Interviewer: The target is a type II toxin-antitoxin system mRNA interferase toxin of the RelE/StbE family, from Candidatus Gottesmanbacteria bacterium.

Target sequence: MIIHEASNYSRKFEKLVKHDPDLGKKVDRKLQLFLVNRNYPSLRLHKIEVAGETVWSISIDLKIRMLFSHVEDGILLFDIGSHDEVYWFGDFWQYLKSLKL

Starting minibinder sequence: GLPPDQSLEIPLRPNEDGELVLEFRILDKNGNVVRVEPILLSDLRVPAKPKKKGGKPKPPDFEATAERLKAKAAEAGISFEQVLDVVAQ

Here is the predicted structure of the unmutated complex.
Amino acid sequence: MIIHEASNYSRKFEKLVKHDPDLGKKVDRKLQLFLVNRNYPSLRLHKIEVAGETVWSISIDLKIRMLFSHVEDGILLFDIGSHDEVYWFGDFWQYLKSLKL
Amino acid sequence: GLPPDQSLEIPLRPNEDGELVLEFRILDKNGNVVRVEPILLSDLRVPAKPKKKGGKPKPPDFEATAERLKAKAAEAGISFEQVLDVVAQ
């Protein structure tokens, strides 16, 4: 299993780590927990269905979540940030769905 | 809008620069992708307007975000109704 990083993730991670020097260790710990057992409660694993794709979210800490998807040979980390920064598009997608109901 | 023998998919993908894009993927009747029109997610986002001093935080302005999406779809020859049909699936 290979852990890939999208540039959006890497860019946001670099900004966040300036305010939290331990963020890298927190991410590593949460990824290890996920790889051992995705059902660990502290991960608060969520499925986000957006644009016909399955996107997964785990908690890095109380304030920070990370988004990833499955790829052929592993996972792709493609977003990290506060609740509002990572969920706004999924919330928007649900708003669009409500327009057809 | 798209002709009747074409269909639309709208996946979320990172582009070759690693930025998140919403792709309008147009398929022919056999399911082959014949055109892809990418939209940067950052181009859609509209910050919530301040309500007023001391007021409760407002939710994001999804109506404005939807107008941006509609405009981008129109540039690609896709009606907003076609977009909503895909979203509702």

Designer: Every structure and outcome here is a computed prediction, not a laboratory measurement.

Interviewer: What do the binder substitutions P11K, E19R and F62H do together?

Designer: The variant ranks better than the start and becomes the reference. K11 forms a salt bridge with target E53, which proline only grazed. R19 gives up glutamate's salt bridge with target R11 and rests against target N8, while H62 keeps phenylalanine's contacts with target D91, F92 and Y95. Binder D17 also gains a backbone hydrogen bond to target N8. No substitution can take the credit alone.

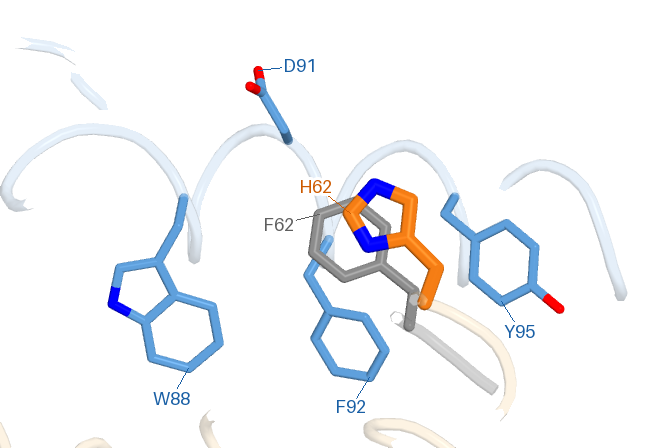
F62H near target W88, D91, F92 and Y95, with the old side chain gray, the new one orange and target residues blue. In every panel, a dashed line is a polar contact in that particular model; the text counts only contacts that most of the models share.

Interviewer: What about adding R13W, L41Y and R45K?

Designer: Computed binding goes down, so the reference stays. Neither residue at binder position 13 holds a steady contact. Y41 keeps leucine's contacts with target W88 and F89 and adds a hydrogen bond to the F89 backbone, while K45 meets W88 as arginine did. These contacts don't explain the decline.

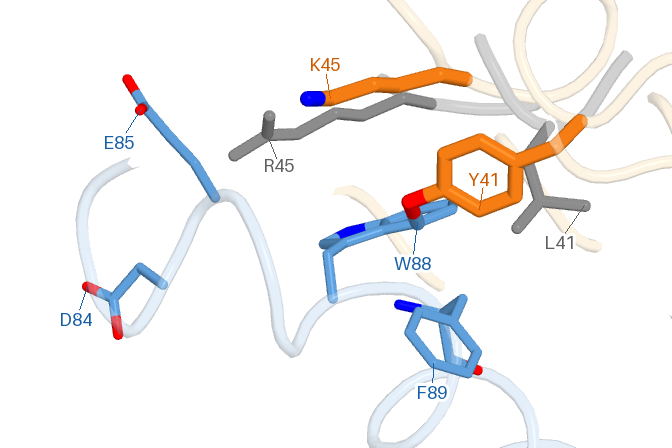
L41Y and R45K beside target D84, E85, W88 and F89.

Interviewer: How does the reference respond to I10V and V87A?

Designer: It becomes a better predicted binder, and both substitutions carry forward. V10, in the first strand, still touches target A51 and W93. A87, in the second helix, keeps target W93 but loses valine's contacts with L96 and K97. Smaller side chains may fit more comfortably around the bulky tryptophan, though their effects aren't separated.

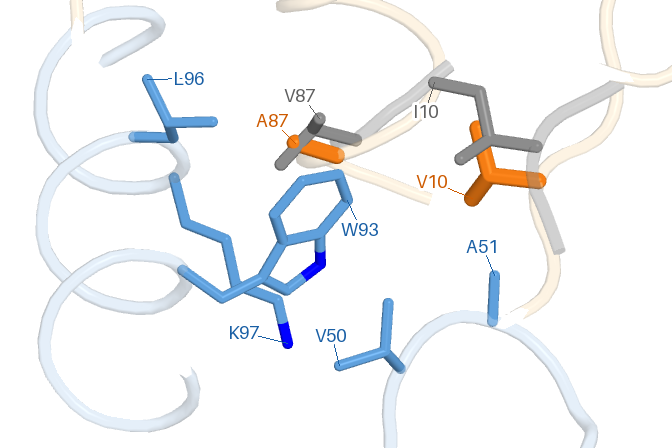
V87A and I10V among target V50, A51, W93, L96 and K97.

Interviewer: And L12E with L20Y?

Designer: That variant ranks far worse and is dropped. E12 lies against target V50 and F89 as leucine did, which probably puts a charge in greasy surroundings. Y20 keeps target F78 and also reaches V55 and L67, where its larger ring may be a tight fit. Either could be responsible.

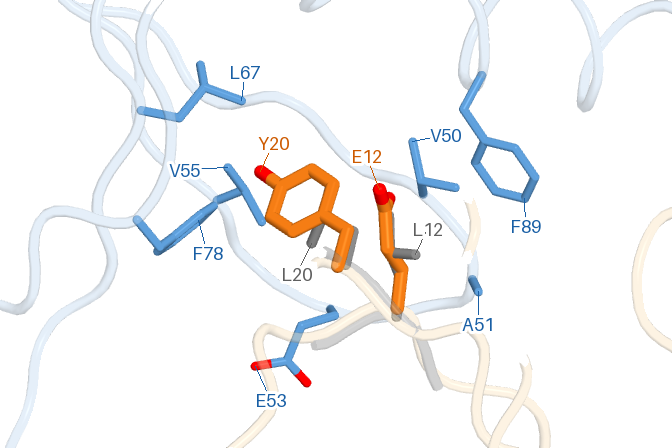
L12E and L20Y with target V50, V55, L67, F78 and F89.

Interviewer: What does P14I do by itself?

Designer: It is predicted to strengthen binding and joins the reference. Like proline, isoleucine contacts target F78 from the first strand. Nearby, target F89 exchanges binder L12 and L22 for L20. Isoleucine favors strand geometry and offers a branched hydrophobic surface, so it plausibly seats this region better.

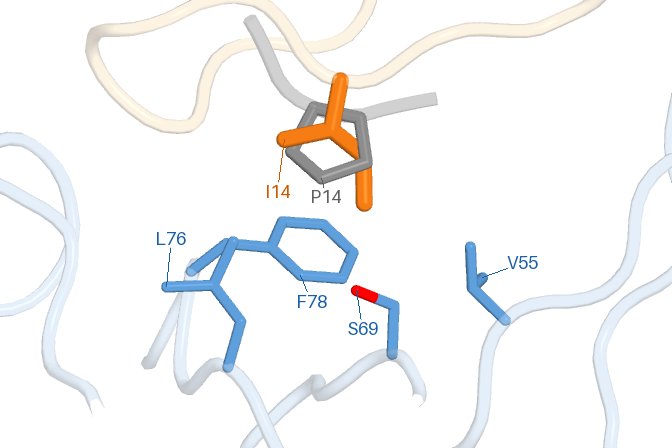
P14I facing target V55, S69, L76 and F78.

Interviewer: How do D17A and F80Y fare?

Designer: They underperform badly in silico and aren't kept. In the reference, binder loop residue D17 hydrogen-bonds through the backbone with target S7 and N8, whereas alanine merely brushes S7. Y80 retains target L96 but loses phenylalanine's contact with L99. A loosened loop and poorer hydrophobic packing could both contribute.

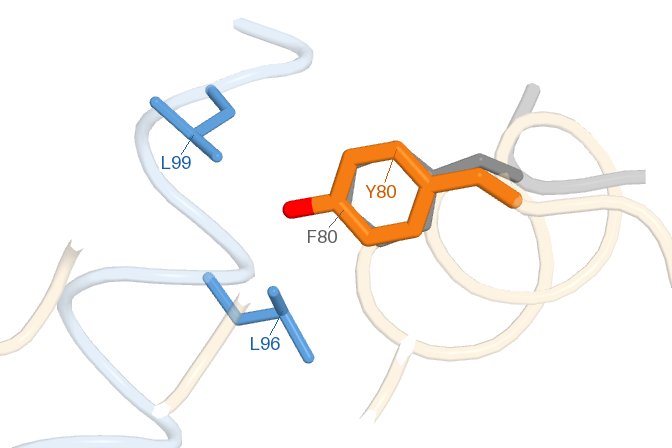
F80Y next to target L96 and L99.

Interviewer: What happens with E63A?

Designer: Computed binding is essentially unchanged, and the reference keeps E63. Both side chains only skim target Y95, so this first-helix position seems to contribute little to the interface.

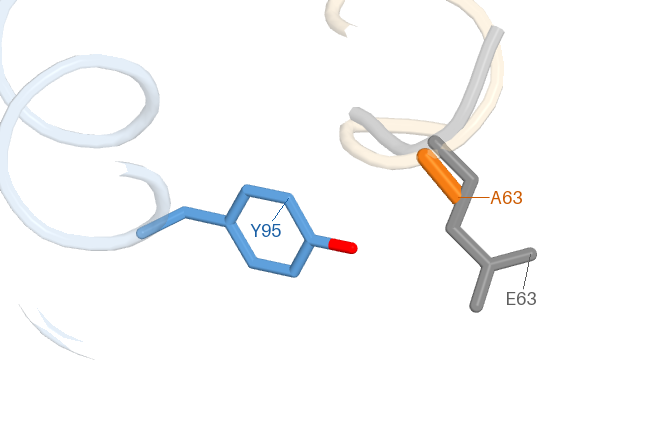
E63A beside target Y95.

Interviewer: Suppose V10Y, E81D and L84E come together?

Designer: The result is a much poorer predicted binder, so it is set aside. Y10 retains target A51 and W93, and D81 stays as marginal to target K100 as glutamate was. E84 keeps K100 but loses leucine's contact with target L99. A charge may suit that hydrophobic patch poorly, and tyrosine may crowd the space valine fills.

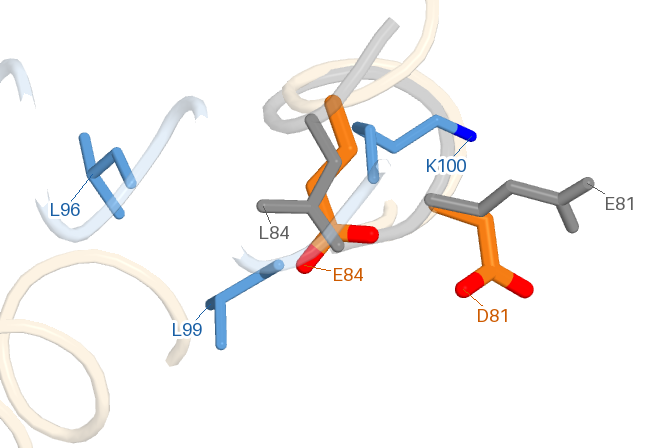
L84E and E81D near target L96, L99 and K100.

Interviewer: Where do I14L and S42N land?

Designer: About level with the reference, which stays. Leucine covers target F78 as isoleucine does, and binder position 42 remains at the fringe of target W88. The salt bridge from binder K11 to target E53 disappears without an evident cost.

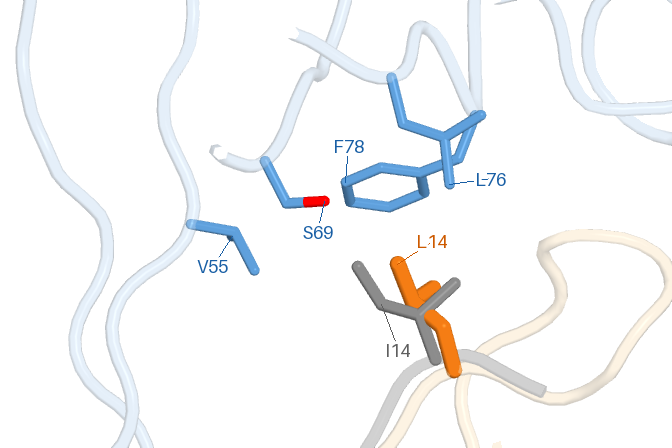
I14L facing target V55, S69, L76 and F78.

Interviewer: What about G18T with S42F?

Designer: Computed binding falls sharply, and neither is kept. Binder G18 lightly touches target A6, N8 and F78, while threonine skims A6 and S7. F42 loses serine's faint contact with target W88. Elsewhere, binder D17 loses its hydrogen bonds to target S7 and N8, and binder V10 leaves target W93. Glycine may permit a backbone shape the adjoining loop needs, though this pair doesn't isolate it.

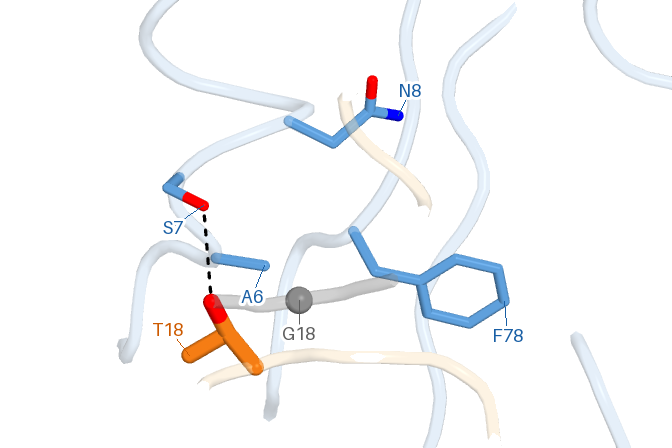
G18T alongside target A6, S7, N8 and F78.

Interviewer: And H62F together with E81R?

Designer: The variant ranks about the same, so the reference holds. Phenylalanine meets target D91, F92 and Y95 just as histidine does, suggesting either ring serves. R81 reaches target L101, where glutamate only grazed K100. Meanwhile binder D85 and A88 lose target K100, and binder K11 loses its salt bridge.

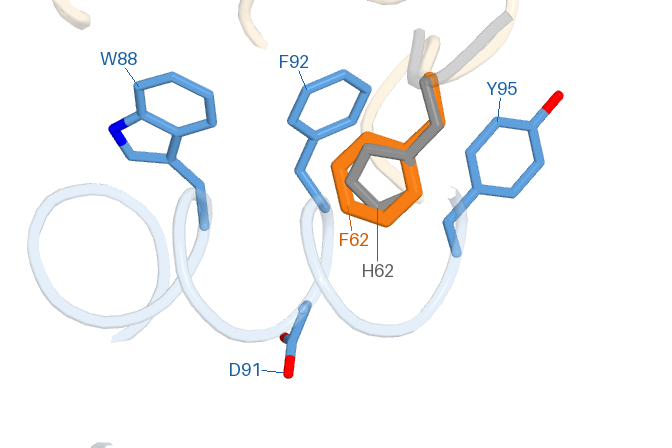
H62F among target W88, D91, F92 and Y95.

Interviewer: What is the prediction for R45A and L69I?

Designer: They are predicted to weaken binding and are left out. A45 still touches target W88, but offers its ring less surface than arginine. I69 keeps target F92 and loses leucine's contact with L96. Isoleucine branches closer to the backbone, which may suit this helical site less well, but either change could matter.

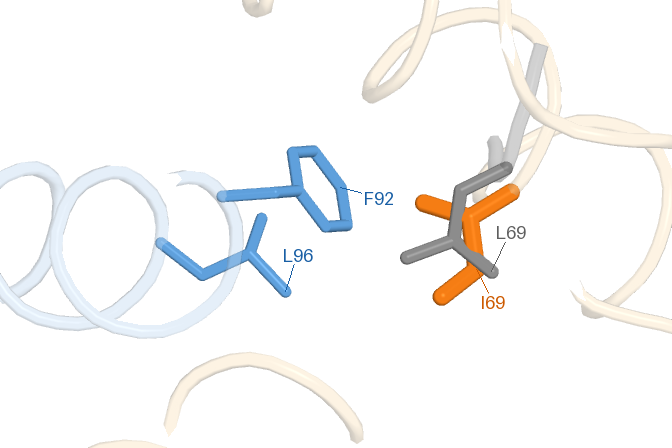
L69I next to target F92 and L96.

Interviewer: How does K11I do when paired with R45K?

Designer: It ranks far worse, leaving the reference in place. I11 gives up the salt bridge to target E53 and hardly reaches A51, while K45 preserves the contact with target W88. Binder D17 and R19 also lose their hold on target N8. Since other variants shed the salt bridge and stay level, the disruption around N8 may matter more.

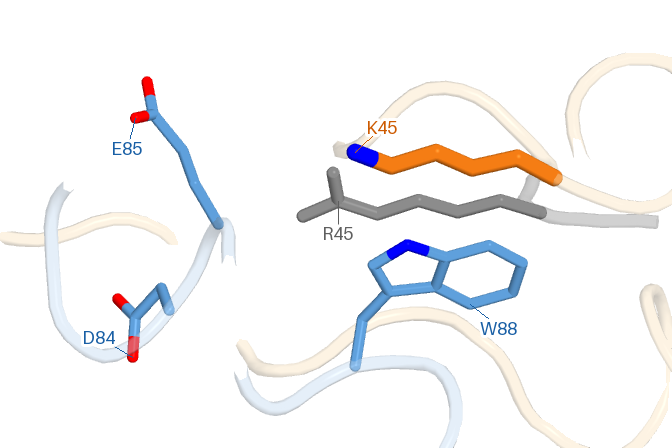
R45K beside target D84, E85 and W88.

Interviewer: What comes of L12A, L41Q and A87D?

Designer: The variant underperforms in silico and isn't adopted. A12 keeps target V50 and E53 and adds a backbone hydrogen bond to A51. Q41 keeps target W88 and F89 and hydrogen-bonds to W88. D87 trades target W93 for a salt bridge with K97, and binder L20 loses target F78. The new polar bonds apparently don't repay the lost hydrophobic surface.

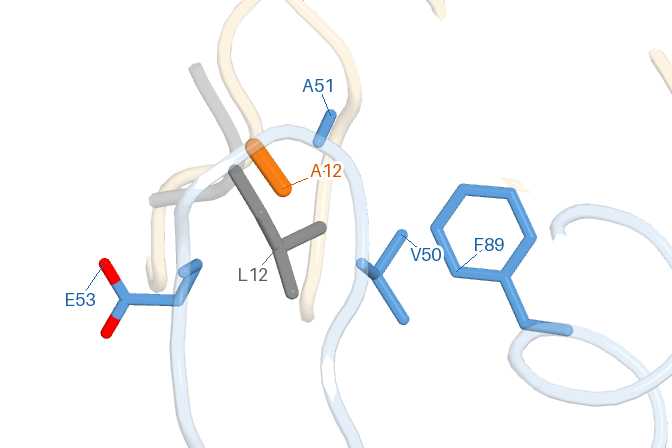
L12A with target V50, A51, E53 and F89.

Interviewer: What about P60S, F80W and A88L?

Designer: Predicted binding holds roughly steady, and the reference is unchanged. S60 loses proline's slight touch on target W88. W80 keeps target L96 but not L99, while L88 adds target K97 to alanine's contact with K100. Binder L69 also loses target L96. Gains may offset losses, or these particular contacts may be dispensable.

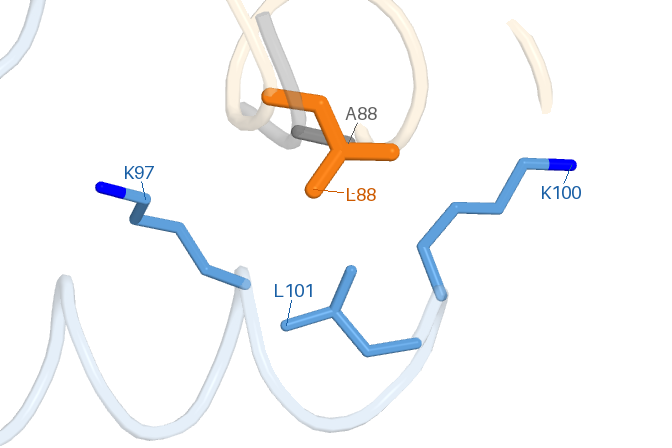
A88L near target K97, K100 and L101.

Interviewer: And S42R, L69F and L84I?

Designer: Computed binding drops steeply, so none carries forward. R42 stays peripheral to target W88, and I84 keeps leucine's contacts with target L99 and K100. F69 retains target F92 and L96 and adds W93. Its ring may crowd that surface, but the contacts alone don't explain so large a drop.

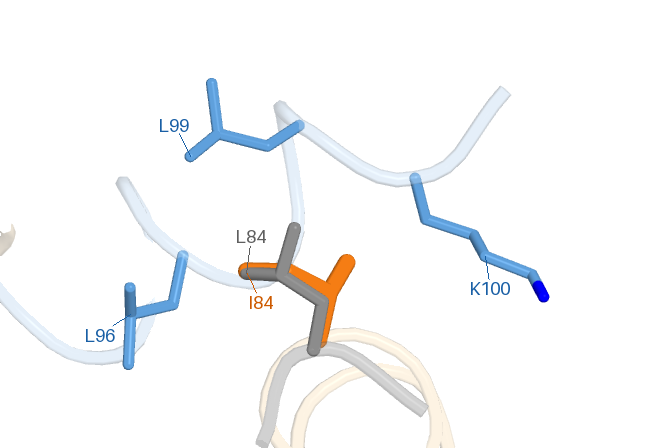
L84I beside target L96, L99 and K100.

Interviewer: Which design is best overall?

Designer: The one carrying I10V, P11K, P14I, E19R, F62H and V87A. It ranks far better than the start, and its interface is predicted with confidence.

Final sequence: GLPPDQSLEVKLRINEDGRLVLEFRILDKNGNVVRVEPILLSDLRVPAKPKKKGGKPKPPDHEATAERLKAKAAEAGISFEQVLDVAAQ

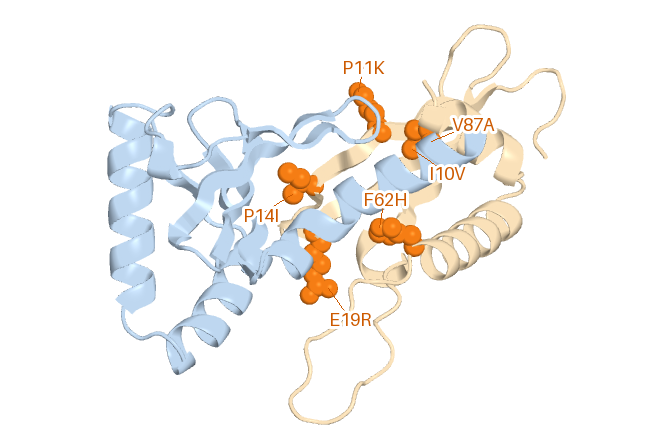
The whole final complex, with the target pale blue, the binder pale orange and side chains that differ from the start as orange spheres.

Interviewer: So what does this target want from a binder?

Designer: The predictions favor moderately sized hydrophobic side chains against its aromatic residues. From the binder's strands, I14 and L20 cover target F78, L20 also meets F89, V10 and L22 meet target W93, and L12 meets target V50. Leucine appears acceptable at binder position 14 too. From a loop, binder L41 and R45 lie against target W88.

In the binder's helices, the predictions favor histidine or phenylalanine at 62, with T65, A66 and L69 around target F92, and a small A87 beside target W93. Binder F80 and L84 cover the patch formed by target L96 and L99. The salt bridges from binder K11 and D85 to target E53 and K100 look less essential than the backbone hydrogen bond from binder D17 to target N8. Every variant losing that bond ranks far worse, which argues for preserving D17, G18 and K11.

The things to avoid, inferred from combined substitutions, are charges at binder positions 12, 84 and 87, large rings at 10, 20 and 69, and trading hydrophobic coverage for extra polar bonds.